# Substitutions in a minibinder against an Fe2OG dioxygenase domain-containing protein

The target was an Fe2OG dioxygenase domain-containing protein from Mesangiospermae, possibly a single domain of it.

Target sequence: MLIFAAYRYTEGQSFGRHIDESVDLGDGSRTYYTLLIYLSGKGSAKDSSGQALVGGETVFYDQRGGVVAEVAPVQGMALLHLHGAKCMLHEARIVKKNAKYVLRSDVVFS

Starting binder: GISTEMELEVERERDDDDDDDDDDEVRFRVRARLRIRRSGGRTIRLDMDQIEELPRSWNAERVLRIVRRALRRFRRAIELEN

Structure prediction before any mutation:
């Protein structure tokens, strides 16, 4: 199983445009999707000191570089997108306030 | 039918638990296994074992509920595909 690093983004951090590659796992299975589980974002706390995350959107681009989707983190939201040739170019935009916490996992077909 | 197996465990790590006042985050280990089987179909598999540094004010039960909700939403999406 692939090891997934913790995905914490603090103010000023981002992750530039890329695609997620599909990987043969060597047991006859292959990764097909990325699943992101947002631990922070809108809905994370009721009090005002619960610190609303600002920025940190996951943004997808078409082949011409136009934005086709912009996904703001929402606590408990799951974002699923394809690996490999069908993976759209995407990035994690700069976090402007507070911190973005996200879990990432591959999804495999066997 | 569809059969689903889900195992989920979240632990706040307690290694030395030597808290300095400047450490606003503590480590949580998130382990998840999800298997979705269709009669006669392929198995969809997710395996996760991640360490996440989260704010000290969070507890393992809160993290567990957040992750379980997200995984249930993912499972629902797969079930509707058919």
């Amino acid at each position: 199983m692939l090891i997934f690093a913790a995905y914490r983004y603090t103010e000023g951090q981002s992750f530039g445009r890329h695609i997620d590659e599909s990987v043969d796992l060597g047991d006859g299975s292959r990764t097909y999707y990325t699943l992101l589980i947002y631990l922070s974002g809108k809905g994370s706390a009721k009090d005002s000191s619960g610190q609303a995350l600002v920025g940190g959107e996951t943004v997808f681009y078409d082949q011409r570089g136009g934005v086709v989707a912009e996904v703001a983190p929402v606590q408990g939201m799951a974002l699923l997108h394809l690996h490999g040739a069908k993976c759209m170019l995407h990035e994690a935009r700069i976090v402007k306030k507070n911190a973005k916490y996200v879990l990432r996992s591959d999804v495999v077909f066997s | 039918g569809i059969s689903t197996e889900m195992e989920l465990e979240v632990e706040r790590e307690r290694d030395d638990d030597d808290d300095d006042d400047d450490d606003d985050e503590v480590r949580f280990r998130v382990r998840a296994r999800l298997r979705i089987r269709r009669s006669g179909g392929r198995t969809i598999r997710l395996d996760m074992d991640q360490i996440e540094e989260l704010p000290r004010s969070w507890n393992a039960e809160r993290v567990l509920r957040i992750v379980r909700r997200a995984l249930r939403r993912f499972r629902r999406a797969i079930e509707l595909e058919n």

All structures and binding outcomes here were computed by prediction, not measured.

## Design 1: Q50E/N59T

Q50E/N59T was modeled, and it appeared to impair binding severely. Binder Gln50, in the third strand, had hydrogen-bonded to the backbone of target Arg104, while loop residue Asn59 had no steady contact. Glutamate cannot donate a hydrogen bond as glutamine can, but no reliable pose emerged to test that explanation. The starting binder remained the parent.

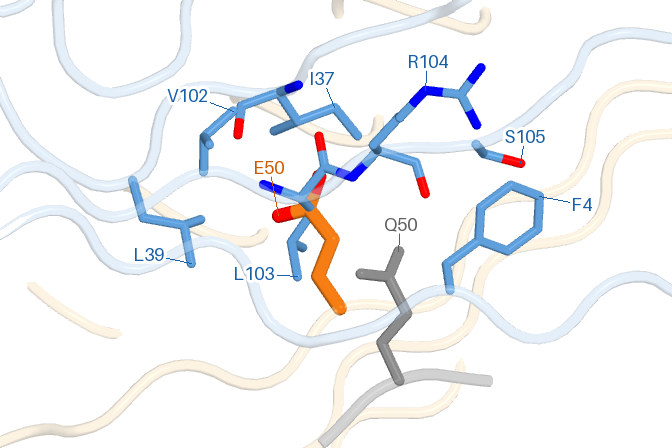
Q50E overlaid on the parent's pose near target Leu103 and Arg104, with the old side chain gray, the new one orange and target residues blue. The close-ups each come from a single predicted structure, whose polar contacts are dashed; the discussion ignores those that don't recur across predictions.

## Design 2: W58L/A70W

According to the model, W58L/A70W likely diminished binding greatly. Binder Trp58, in a loop, had rested against target Leu39, and helix residue Ala70 against target Ile37. Shrinking the first may have removed packing, and enlarging the second may have caused crowding, but the pose was too uncertain to tell. Both were dropped.

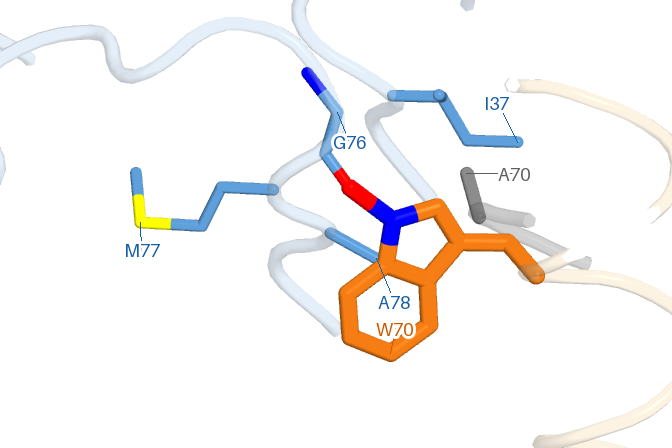
A70W beside target Ile37, Gly76, Met77 and Ala78.

## Design 3: I44V/L71K

With I44V/L71K in place, predicted engagement of the target was far worse than the parent's. Binder Ile44, in the third strand, had touched target Phe109, and helix residue Leu71 had touched target Ile37. Lysine plausibly suited those hydrophobic surroundings poorly, though no dependable pose resulted. The parent was kept.

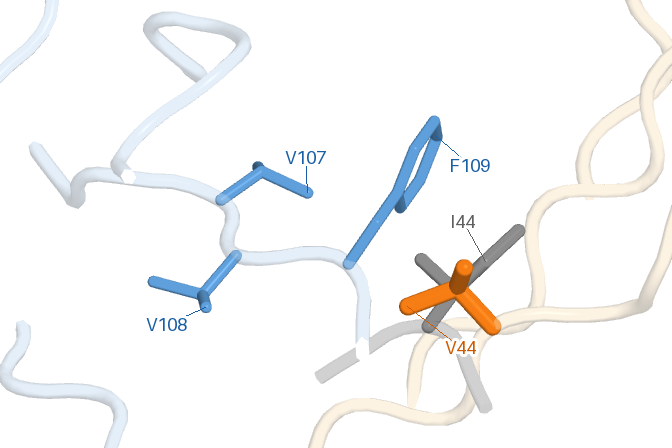
I44V near target Val107, Val108 and Phe109.

## Design 4: E53D

Following E53D, the binder was expected to bind more tightly. This third-strand residue kept its negative charge, lost one methylene group, and only grazed target Arg8 and Tyr101 before and after. The contacts did not explain the gain. This design became the parent.

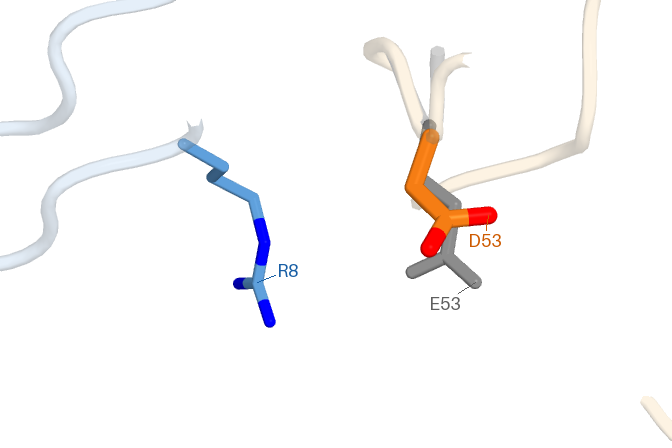
E53D near target Arg8.

## Design 5: I44V/A70Q

Modeling suggested that I44V/A70Q enhanced binding. Binder Val44 preserved the contact with target Phe109. Gln70 still met target Ile37, as alanine had, but also reached Ala78 and hydrogen-bonded to the Gly76 backbone. Glutamine can pack with its stem and bond with its tip, which may have helped, although neither substitution was tested alone.

Nearby, binder Trp58 and Arg62 replaced Ile66 and Arg69 as partners of target Gln75, and binder Leu71 left target Ile37. Both substitutions were carried forward. Valine's acceptance here pointed to L71K as the likelier problem in design 3.

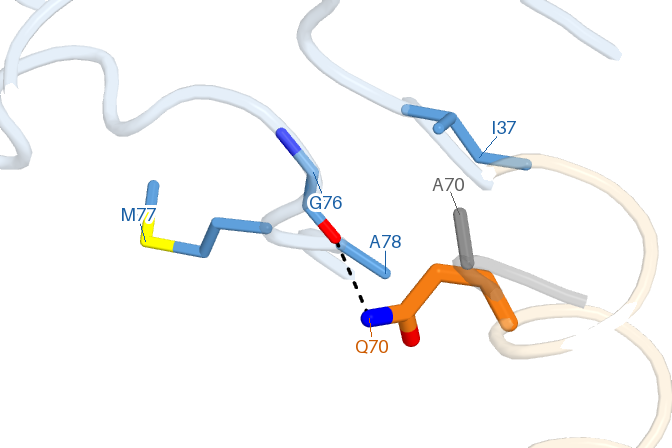
A70Q beside target Ile37, Gly76 and Ala78.

## Design 6: D53L/Q70H

The prediction was that D53L/Q70H likely weakened binding sharply, and no trustworthy pose was found. Histidine's rigid ring may have been unable to reproduce binder Gln70's fit against target Ile37, Gly76 and Ala78. Leucine also removed the charge at binder position 53, so the cause stayed ambiguous. Neither was kept.

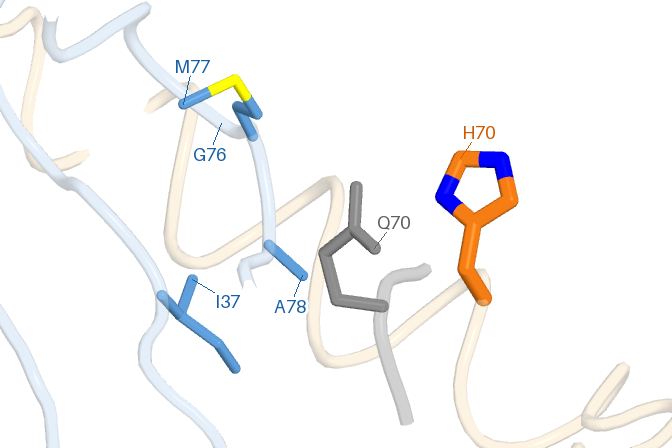
Q70H overlaid on the parent's pose near target Ile37, Gly76 and Ala78.

## Design 7: S57D/Q70S

Carrying S57D/Q70S, the binder engaged the target far worse than the parent did in the model. Binder Ser70 retained target Ile37 and the Gly76 hydrogen bond but no longer reached Ala78. In the binder's loop, Asp57 gained a hydrogen bond to the backbone of target Ser49, where serine had made no lasting contact.

Elsewhere, binder Arg45 lost its salt bridge to target Asp27. The added hydrogen bond evidently did not offset the losses, and the parent stood.

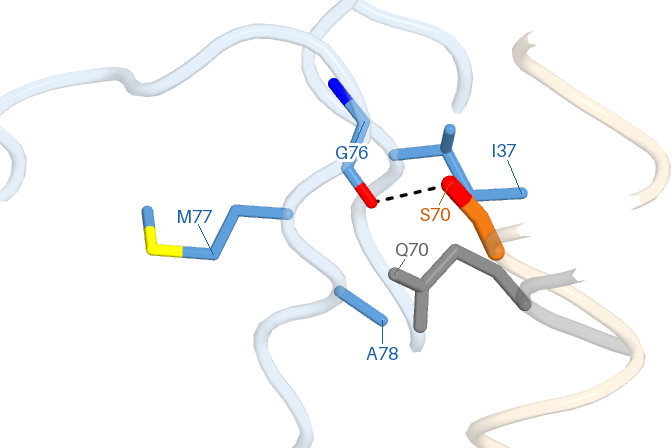
Q70S beside target Ile37, Gly76 and Ala78.

## Design 8: D53V/R62L

After D53V/R62L, much looser binding was predicted, without a credible pose. Leucine could not replace the hydrogen bond from the binder's helical Arg62 to target Gln75. This was also the second large loss involving a hydrophobic residue at binder position 53, though neither isolated it. The pair was discarded.

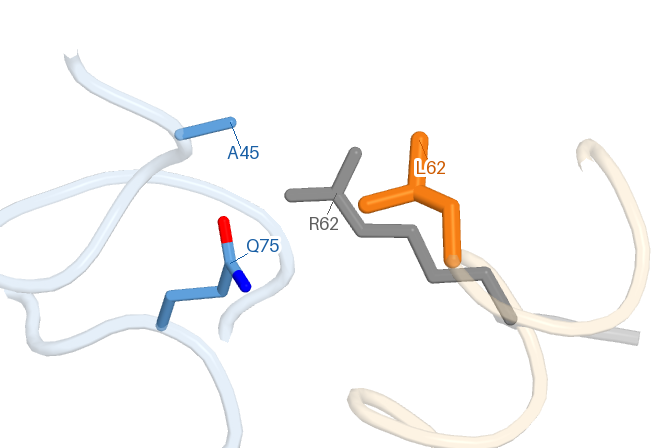
R62L overlaid on the parent's pose near target Ala45 and Gln75.

## Design 9: E25D/R45N

When modeled, E25D/R45N appeared to impair binding. In the binder's second strand, Asp25 kept the salt bridge to target Arg8 but lost the hydrogen bond to Tyr101. Binder Asn45 retained backbone pairing with target Val108 but gave up arginine's packing there, its salt bridge to Asp27 and its hydrogen bond to Ser29. Asparagine probably lacked the necessary reach and charge. The parent was unchanged.

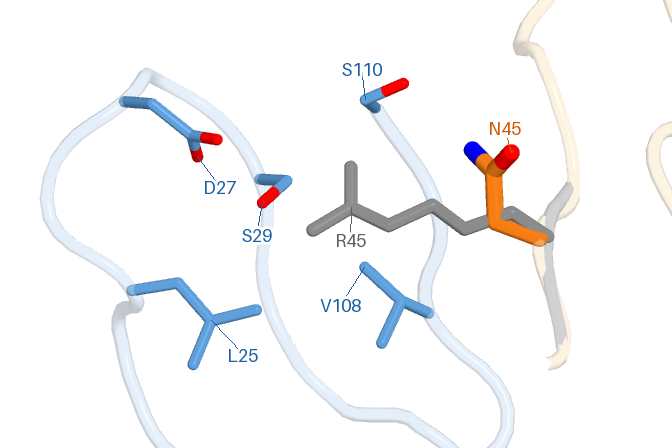
R45N near target Asp27, Ser29 and Val108.

## Design 10: E25L/E52I

By the model's account, E25L/E52I likely strengthened binding. Binder Leu25 lay against target Arg8, replacing glutamate's salt bridge and its hydrogen bond to Tyr101, so those bonds seemed dispensable. In the third strand, binder Ile52 touched target Leu103, whereas glutamate had touched both Leu39 and Leu103. Removing a charge from this hydrophobic patch may have helped, though credit could not be divided. This became the parent.

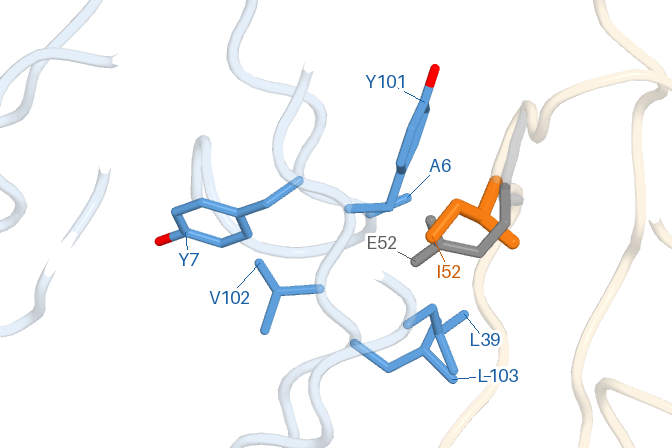
E52I near target Leu39, Tyr101 and Leu103.

## Design 11: D47A/Q50A

With D47A/Q50A, the target was predicted to be engaged about as well as by the parent. Binder Ala47 kept the backbone hydrogen bond to target Ser105. Binder Ala50 exchanged target Leu103 and Arg104 for Phe4 and Ala5. Because glutamine's hydrogen bond was expendable here, its loss alone seemed an unlikely explanation for design 1. The parent was retained.

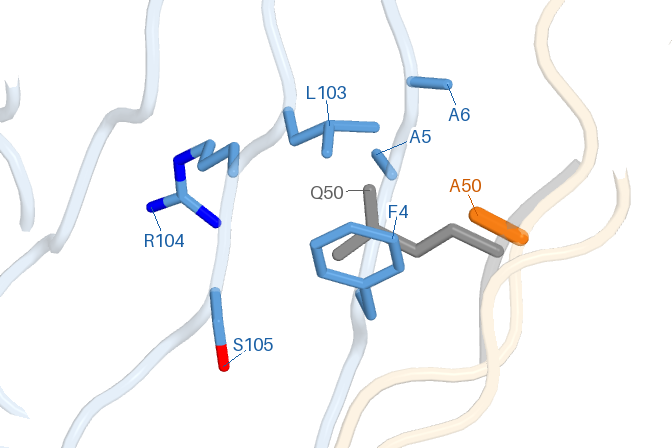
Q50A near target Phe4, Ala5, Leu103 and Arg104.

## Design 12: D47A

Following D47A alone, the binder was expected to hold about as tightly as the parent. This strand position bonded to target Ser105 through its backbone, which presumably made the carboxylate unnecessary. Binder Arg42 picked up target Tyr32 without evident benefit. The substitution was not adopted.

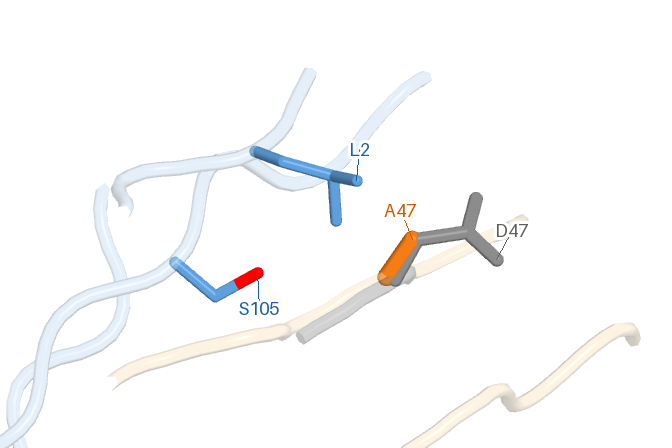
D47A near target Leu2 and Ser105.

## Design 13: V30I

In the model, V30I appeared to leave binding essentially unaffected. Both branched side chains packed against target Leu103 from the binder's second strand. A new salt bridge between binder Arg62 and target Asp47 brought no clear gain, and the parent stayed.

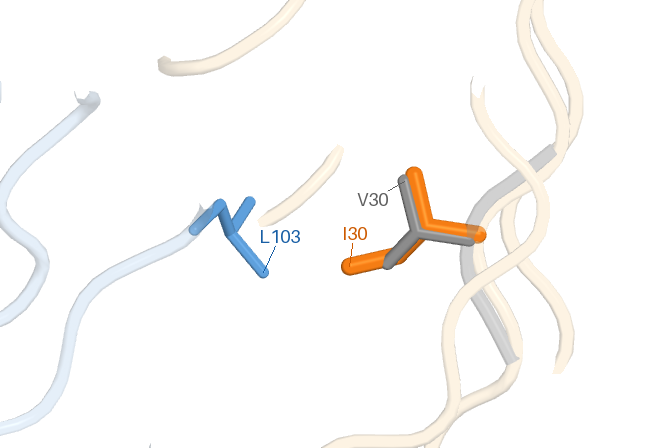
V30I beside target Leu103.

## Design 14: M48N/R62S

The model indicated that M48N/R62S likely had little effect on binding. Binder Asn48 traded methionine's packing on target Leu103 for hydrogen bonds to Ser105 and the Arg104 backbone, while binder Asp47 lost its bond to Ser105. Binder Ser62 let go of target Gln75. Unless the changes canceled, that bond mattered little, casting more suspicion on D53V in design 8. Neither substitution was retained.

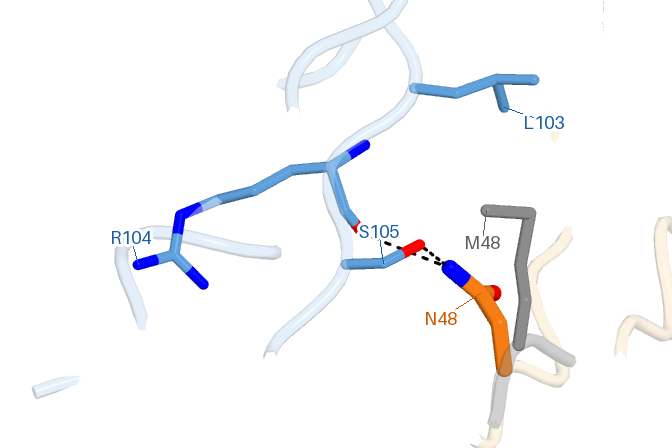
M48N near target Leu103, Arg104 and Ser105.

## Design 15: I66W/F74Y

With I66W/F74Y in the helix, computed engagement was worse than the parent's. Binder Trp66 kept target Gly76 but exchanged Leu39 for Gln75, while Tyr74 preserved contact with target Leu80 and Val107. Binder Leu54 also left target Leu39, and binder Val30 and Gln50 left Leu103. The added bulk may have disturbed this hydrophobic packing, or the hydroxyl may have been unwelcome. Both were rejected.

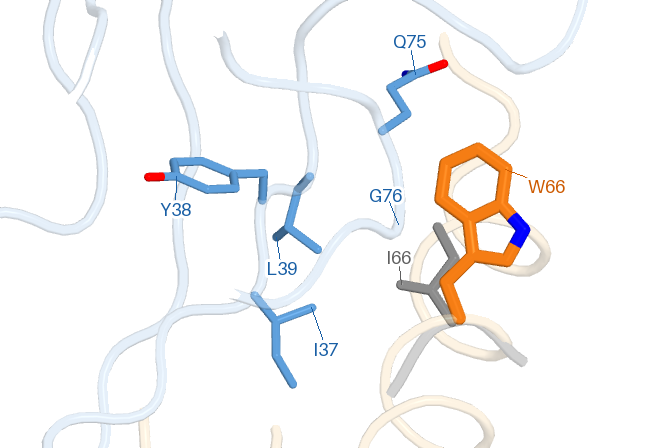
I66W near target Leu39, Gln75 and Gly76.

## Design 16: V30I/D47A

After V30I/D47A, predicted binding roughly matched the parent's. Binder Ile30 still touched target Leu103, and Ala47 kept its backbone bond to target Ser105. Two individually neutral substitutions stayed neutral together and were not adopted.

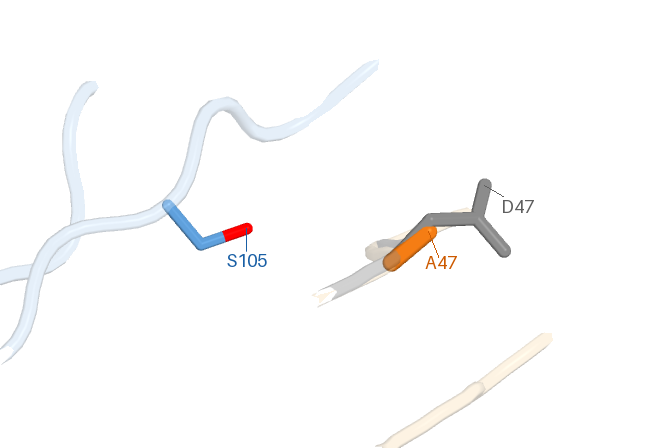
D47A beside target Ser105.

## What the predictions favored

The best binder was design 10, carrying E25L/I44V/E52I/E53D/A70Q. It was predicted to bind far better than the starting binder, with a confidently modeled interface.

Final binder: GISTEMELEVERERDDDDDDDDDDLVRFRVRARLRIRRSGGRTVRLDMDQIIDLPRSWNAERVLRIVRRQLRRFRRAIELEN

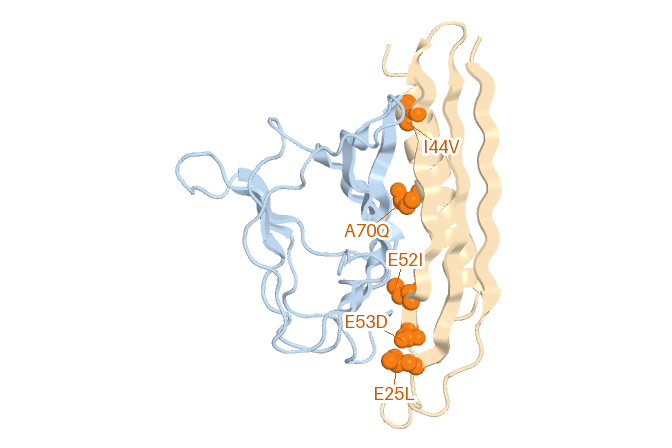
The final complex, with the target pale blue, the binder pale orange and side chains differing from the start as orange spheres.

The predictions favored a binder strand paired with the target's end, with the backbones of Thr43 and Arg45 bonding to target Ser110 and Val108, and a long, positive side chain at 45 reaching target Asp27. Hydrophobic binder residues covered much of the rest: Val30 and Ile52 on target Leu103, Val44 on Phe109, Leu54, Trp58 and Ile66 on Leu39, and Phe74 on Leu80 and Val107. Leucine suited binder position 25, aspartate 53, and glutamine 70, where it combined packing with a hydrogen bond. Positions 47, 48 and 62 allowed some variation, and 50 accepted alanine.

The changes to avoid, all inferred from paired substitutions, were hydrophobic residues at binder position 53, aromatic rings or serine at 70, charge at 50 or 71, shorter side chains at 45 or 58, and extra bulk at 66 and 74.